# Interface mutations in a nanobody designed against the copper chaperone PCu(A)C

Target, PCu(A)C from Pseudomonadota (possibly a single domain): MRFSATTALALALLTAAPPVLAGGEDVVARDAWSRASIGTSRPGAAYMTLQNNGGEPVVVTGLRTDLAMMPMIHATATDEHGVSRMTHMEELEIPAGEAVALAPGGLHLMLMDLQRPMVEGEIFSLTVDFSDGEKISVEVPILGIAARVPAD

Starting binder, a 125-residue nanobody: QVQLVESGGGVVQPGRSLRLSCAASGSTSGIDVMGWYRQAPGKQRELVASIEVRDGSTNYADSVKGRFTISRDNSKNTMYLQMNSLKPEDTAVYYCYAYVYLDDDYDPDNFDLYWGQGTQVTVSS

In silico complex, binder last:
């Protein structure tokens, strides 16, 4: 007598398949931090490293938070006369397997039209949208108004 | 280089008033924002109030709205914090600060920040 006991195990494997997540969900935000704001009339700033652990390039297309009406990515650029200017980046590409740093003096998150002061010791939530429709949520701690590096 | 000197701290009973002063000296023409932080024992420091030099816009922590008033005099070198209806919870060291943006685009990465040494305010019953 031969009983096939293998039939029941095949059904269990269909429920264990990992979701295939491409693009934005392969991105990890690390070393997130921000500086406490000076009231609400000036932009806030936030920083992080976006690491793409996936096999395909991903593009950041949007940012959302209830803290600011106009969160955006800016780059500091120096013209041929040595004058530094900030420019808005509508999109930010993160190559496959690479990281992009948003750090003081380079790329940063500009938090325009703050809805409330950014208070040292609090945390705010930021959503990063990608061109493939995926998104990640980043918890961003708020450090002191003099901070220039992530907390230890 | 900006130097800040606070005065006006002290010990008062609840419900009373104090007026803090912050005199700025040195290279003061570049100051964009002045304000007050405080740090209570065992707590993180917090913004109390700020005033923008350019247009006089003010900001207040929720805990002090309606009780504290920040102002600058006509000299533009002295800032005040009028603290009315003081509560024991207002007990803290109060620090004056001055914020200088180093370029015309208000780059959040390009600033100088100056602090006073702090003045103690104690509200005790």
């Amino acid at each position: 007598m031969r009983f096939s006991a293998t039939t029941a195990l095949a059904l269990a494997l269909l429920t264990a398949a990992p979701p295939v997540l491409a693009g934005g969900e392969d991105v990890v935000a690390r070393d997130a931090w921000s500086r406490a704001s000076i009231g609400t009339s000036r932009p806030g700033a936030a920083y992080m490293t976006l690491q793409n652990n996936g096999g395909e390039p991903v593009v950041v297309t949007g940012l959302r938070t209830d803290l600011a009406m106009m969160p955006m990515i800016h780059a500091t650029a120096t013209d041929e006369h040595g004058v530094s200017r900030m420019t808005h980046m509508e999109e930010l590409e993160i190559p496959a397997g690479e990281a992009v740093a948003l750090a003081p003096g380079g790329l940063h998150l500009m938090l325009m039209d703050l809805q409330r002061p950014m208070v040292e010791g609090e945390i705010f939530s930021l959503t990063v949208d990608f061109s493939d429709g995926e998104k990640i949520s980043v918890e961003v701690p708020i450090l002191g108004i003099a901070a220039r590096v992530p907390a230890d | 280089q900006v130097q800040l000197v606070e005065s006006g701290g002290g010990v008062v009973q609840p419900g009373r008033s104090l007026r803090l002063s912050c005199a700025a000296s040195g290279s003061t023409s570049g100051i964009d924002v002045m304000g007050w932080y405080r740090q209570a024992p065992g707590k993180q420091r917090e913004l109390v109030a700020s005033i923008e030099v350019r247009d006089g816009s003010t900001n207040y922590a929720d805990s002090v709205k309606g009780r504290f008033t920040i102002s600058r005099d006509n000299s533009k070198n002295t800032m005040y914090l009028q603290m009315n209806s003081l509560k024991p919870e207002d007990t803290a060291v109060y620090y004056c600060y001055a914020y200088v943006y180093l370029d015309d685009d208000y780059d959040p990465d390009n600033f100088d920040l100056y602090w006073g040494q702090g003045t103690q305010v104690t509200v005790s019953s």

The site combines target strands bearing R35, Y47, M86, H108 and M110 with loops bearing I38, R42 and I145, so it offers both positive charge and hydrophobic surface. The binder approaches mainly through CDR3, with help from CDR1, CDR2 and the framework. Numbering is sequential along each chain and follows no antibody scheme.

All structures and outcomes here are computed predictions, untested by experiment. Every mutation is in the binder, and each mutant is compared with its parent, the best design up to that point.

## N59Y and L113Y

N59Y with L113Y gives a worse predicted binder. In the parent, N59 in CDR2 rests against target G39, and L113 in CDR3 against target I145 and A146. The mutant has no reliable pose. Tyrosine may be too bulky for the leucine's hydrophobic contact, but the mutations cannot be judged separately. The starting design remains the parent.

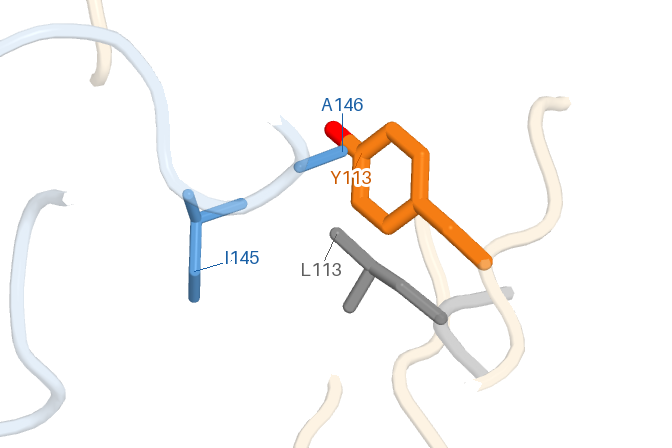
L113Y beside target I145 and A146, with the old side chain in gray, the new one in orange and target residues in blue. Each close-up shows one of several predicted models, with close polar atoms joined by dashes; the text goes by what most predictions agree on, which may be fewer bonds.

## N59F

Compared with the parent, the binder carrying N59F shows about the same predicted affinity. The CDR2 side chain trades target G39 for P117, while binder D109 stops packing against target Y47. A ring is apparently tolerated here without net benefit, and it is not kept.

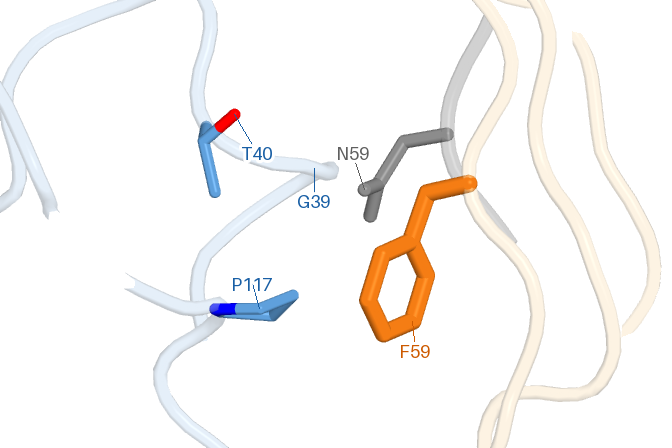
N59F with target G39, T40 and P117.

## Y106I and L113M

The Y106I/L113M mutant is predicted to be less able to bind the target. These CDR3 mutations replace a ring lying against target R42 and the leucine against target I145 and A146, and no pose can be assigned with confidence. Both unfavorable mutants so far replace L113, which suggests, without isolating it, that the leucine matters. The pair is dropped.

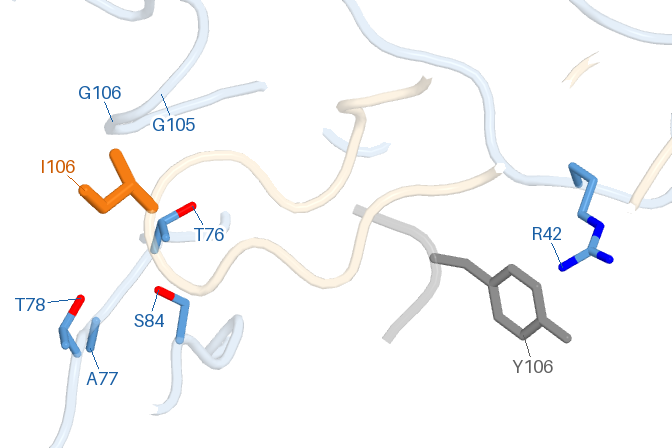
Y106I laid onto the parent's pose, with target residues including R42, T76 and S84.

## D105I

With D105I, predicted binding is essentially flat against the parent. D105 in CDR3 only grazes target R85 and M86, whereas isoleucine packs against target R42 and P43. Meanwhile binder N59, Y106 and D109 lose their packing on target G39, R42 and Y47, respectively. Gains and losses may cancel, and the parent is retained.

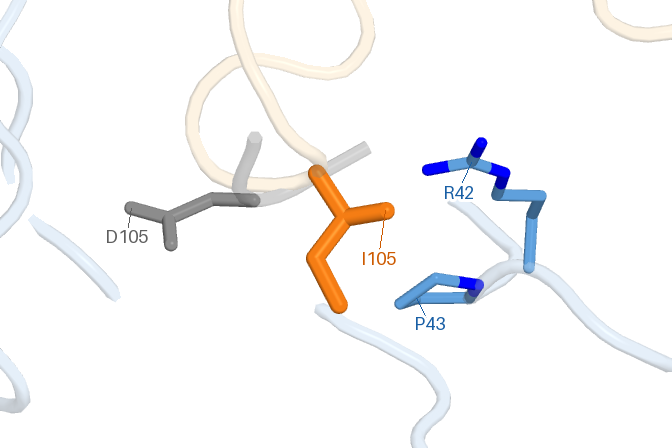
D105I with target R42 and P43, the old binder laid onto the new pose.

## D109E and F111Y

D109E and F111Y, placed together in the parent, shift predicted binding unfavorably. In the parent's CDR3, D109 hydrogen-bonds to target Y47 and the G105 backbone and touches target P104. F111 lies against target R35 and R148, and both binder residues hydrogen-bond to R148 through their backbones. The mutant lacks a dependable pose and is discarded. Although both changes are conservative, a longer acid or an added hydroxyl could upset this close fit.

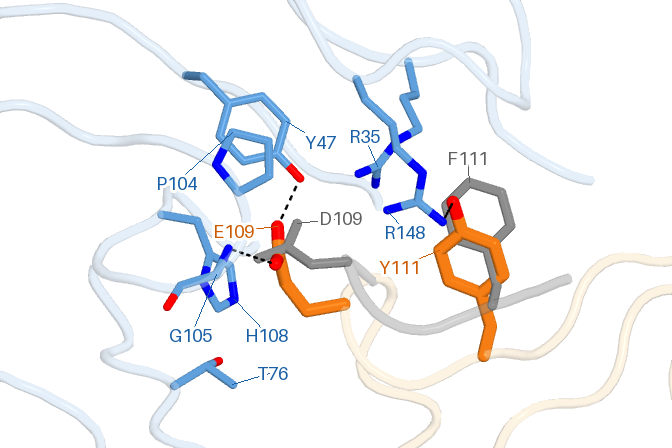
D109E and F111Y with target residues including R35, Y47, G105 and R148.

## Y101F

Y101F makes no appreciable change in predicted binding. The CDR3 ring still packs against target R42 and now also reaches target I38. The hydroxyl therefore seems dispensable, but removing it brings no clear advantage, and Y101 stays.

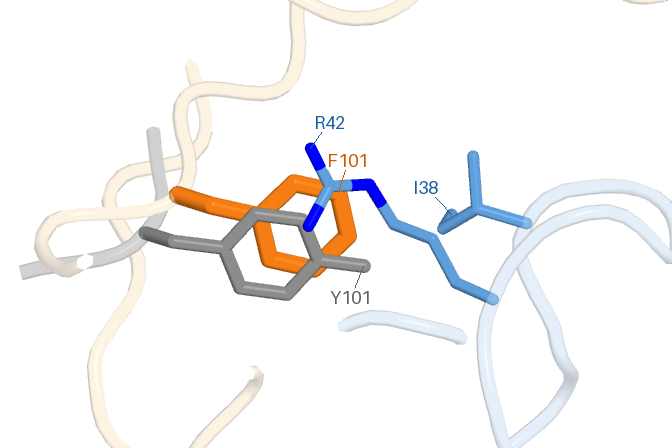
Y101F with target I38 and R42.

## S50D and Y106D

Relative to the parent, the binder carrying S50D and Y106D gains predicted affinity. Position 50 in CDR2 only brushes target I38, before and after. Position 106 gives up packing on target R42 and lies loosely near target M86 and M110. Binder R54 is no longer close to the like charge of target R42, and binder D109 loses its packing on target Y47.

Added negative charge plausibly suits this arginine-rich site, although neither new aspartate forms a salt bridge here and neither can be credited alone. This mutant becomes the parent.

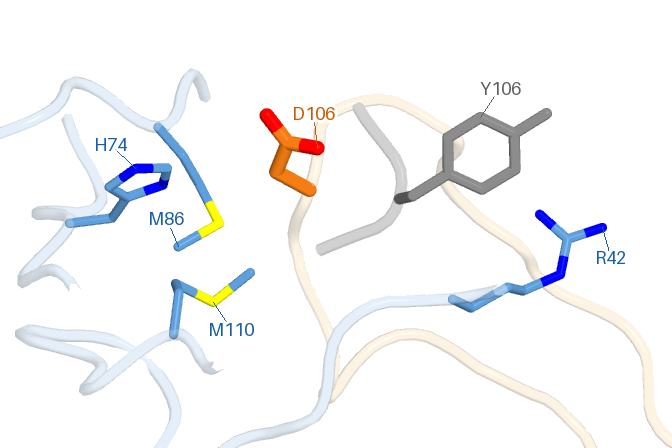
Y106D with target R42, H74, M86 and M110.

## D109Y

D109Y is expected to leave the binder far less able to bind. In the current parent, D109 forms a salt bridge with target R35 and hydrogen-bonds to target Y47 and H108. Tyrosine removes the charge and adds a large ring, and no credible pose emerges. This polar site probably needs a compact acid, so D109 is retained.

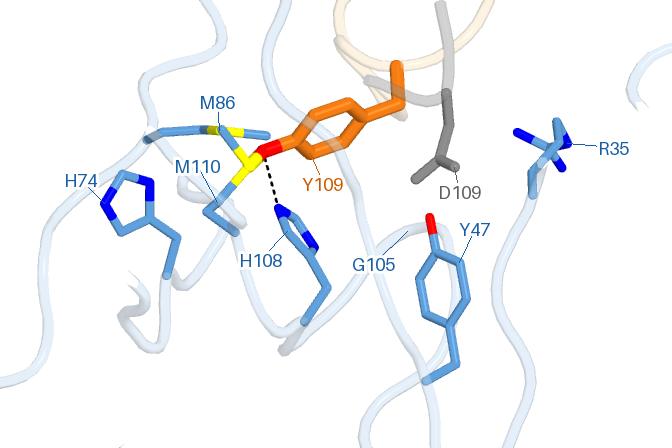
D109Y with target residues including R35, Y47 and H108.

## D32E

With D32E, predicted binding is down against the parent. D32 in CDR1 has no persistent target contact, while the longer glutamate reaches target R42 and forms a salt bridge. Binder F111 also loses its packing on target A146. The contacts do not clearly explain the decline, but a new salt bridge evidently does not guarantee a gain. D32 stays.

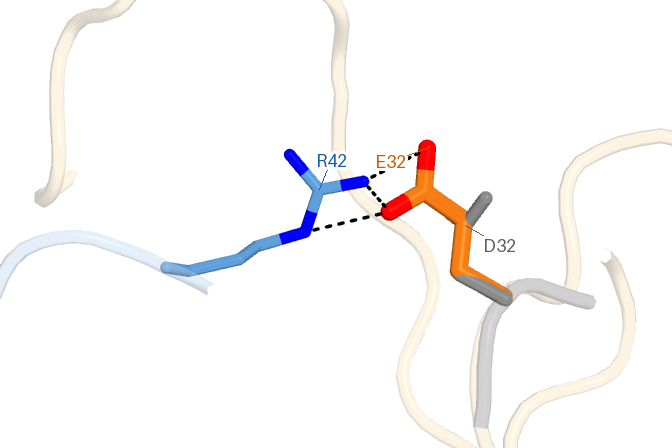
D32E with target R42.

## D109N and F111L

Introducing D109N and F111L shifts predicted binding very unfavorably, with no trustworthy pose. Asparagine keeps the size of D109 but lacks the charge that pairs with target R35. Leucine replaces the ring packed against target R35, A146 and R148. Loss of the acid is a plausible cause, consistent with D109Y, though F111L may contribute. Neither is kept.

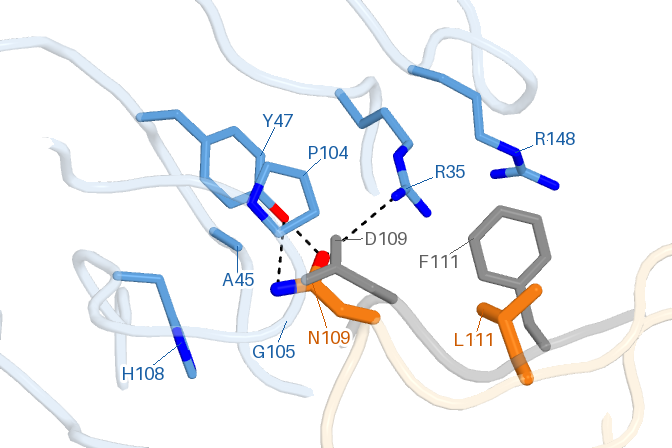
D109N and F111L with target residues including R35, Y47, H108 and R148.

## F111I

F111I gives a better predicted binder. Isoleucine makes no lasting target contact, giving up the packing on target R35, A146 and R148 and the backbone hydrogen bond to R148. Elsewhere in CDR3, D106 now packs against target R42 and D107 hydrogen-bonds to target H108.

There are apparent costs too: binder P108 leaves target H108 and M110, binder D109 loses its salt bridge to target R35, and binder R54 again approaches target R42. The smaller, branched residue may let the loop settle more favorably, though the contacts alone do not establish why. F111I is carried forward.

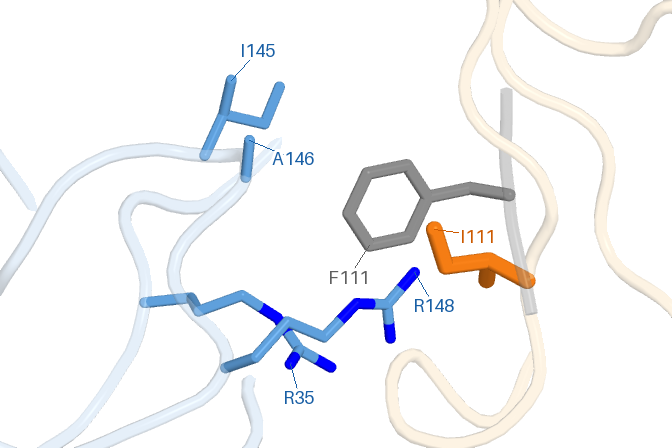
F111I with target R35, I145, A146 and R148.

## D106Q

Compared with the parent, the binder carrying D106Q shows a large loss of predicted affinity. By this stage D106 both packs against target R42 and forms a salt bridge with it. Glutamine is longer and neutral, and the mutant has no reliable pose. The charge pair appears important in this loop arrangement, so D106 stays.

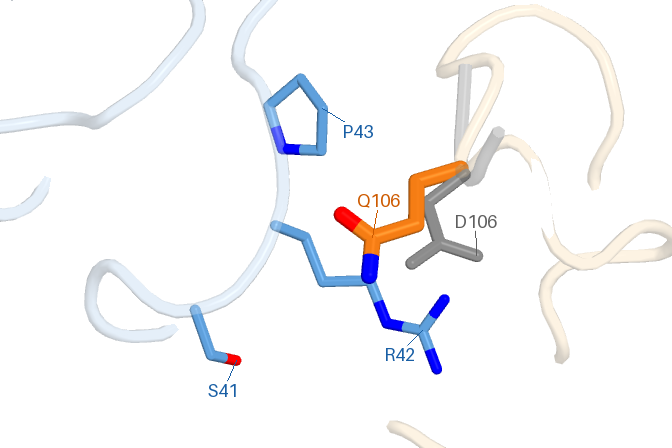
D106Q with target S41, R42 and P43.

## D50S and N110G

The D50S/N110G mutant is predicted to be much less able to bind, and its pose is uncertain. The original residues barely reach the target: D50 lies near target I38, and N110 in CDR3 near target S84. Such slight contacts do not explain the result. Lost negative charge or added flexibility from glycine could be responsible, and both mutations are rejected.

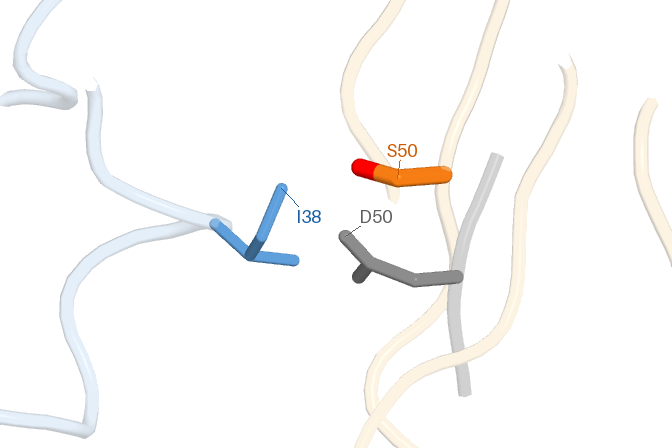
D50S with target I38.

## D106Y and D107G

With D106Y and D107G, predicted binding is sharply down against the parent, and no confident placement is found. Restoring tyrosine removes the salt bridge to target R42. Glycine removes a side chain that packs against target M86, H108 and M110 and hydrogen-bonds to H108. Tyrosine was workable in the starting design, so the decline may reflect the altered loop, the loss of D107, or both. The parent is unchanged.

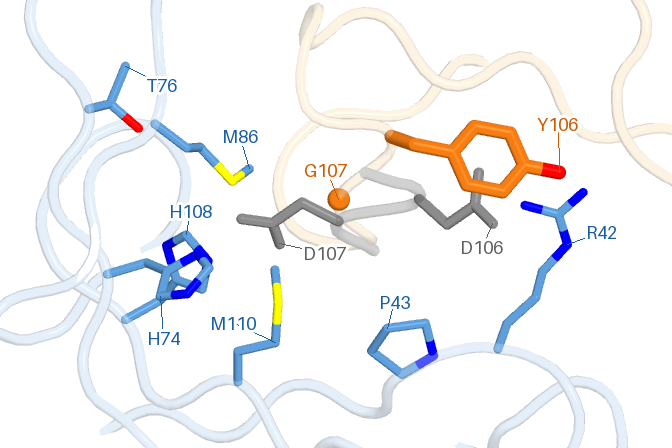
D106Y and D107G with target residues including R42, M86, H108 and M110.

## Y99V and D105F

Y99V and D105F, placed together in the parent, shift predicted binding favorably. In CDR3, valine keeps the tyrosine's contact with target I38 but not with I145. Phenylalanine packs against target M86, as aspartate did in the parent. Binder D106 gains packing on target P43, and binder D109 recovers its salt bridge to target R35.

A ring is a plausible partner for methionine, but hydrophobicity alone may not suffice, since D105I was neutral in an earlier parent. The contributions are not separated, and both mutations are kept.

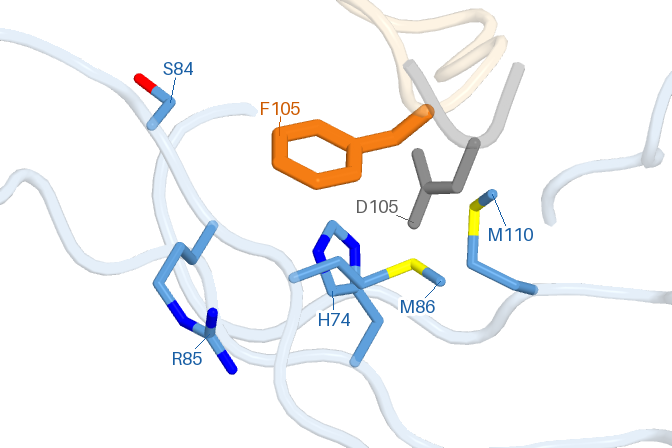
D105F with target residues including R85, M86 and M110.

## The final design

The best design carries S50D, Y99V, D105F, Y106D and F111I. It is predicted to bind far better than the starting design, with a confidently modelled interface.

Final sequence: QVQLVESGGGVVQPGRSLRLSCAASGSTSGIDVMGWYRQAPGKQRELVADIEVRDGSTNYADSVKGRFTISRDNSKNTMYLQMNSLKPEDTAVYYCYAVVYLDDFDDPDNIDLYWGQGTQVTVSS

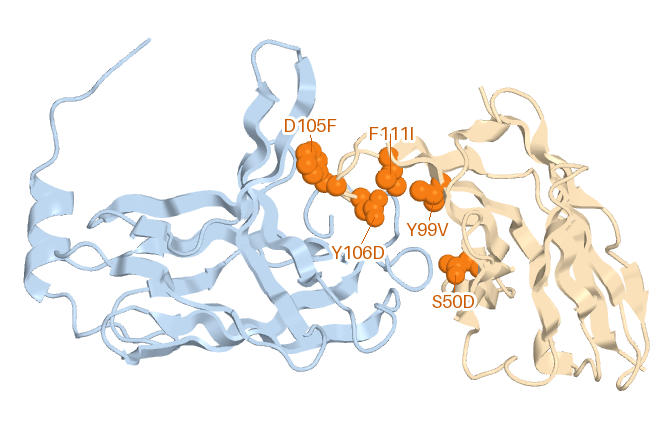
The final complex, with the target in pale blue, the binder in pale orange and side chains that differ from the start as orange spheres.

## What the target wants from a binder

The predictions favor short acidic side chains in CDR3 facing the target's arginines. Binder D106 pairs with target R42, while binder D109 pairs with target R35 and hydrogen-bonds to target Y47 and H108. In CDR2, D50 hydrogen-bonds to the target G39 backbone, E52 pairs with target R42, and S57 hydrogen-bonds to target T40. Framework R45 adds a salt bridge to target E120.

Nonpolar packing surrounds these contacts. Binder Y37, Y97, L113 and W115 cover target I145, and binder V33 and V99 meet target I38. Binder F105 rests on target M86, and binder P108 on target A45 and M110. A ring at binder position 101, with or without a hydroxyl, lies against target R42. At binder position 111, isoleucine is favored over phenylalanine despite losing direct contact.

The predictions argue against replacing binder D109, neutralizing D106 once it pairs with target R42, or lengthening D32. Changes to binder D50, D107, N110 and L113 also warrant caution, although their replacements fared poorly only as parts of double mutants.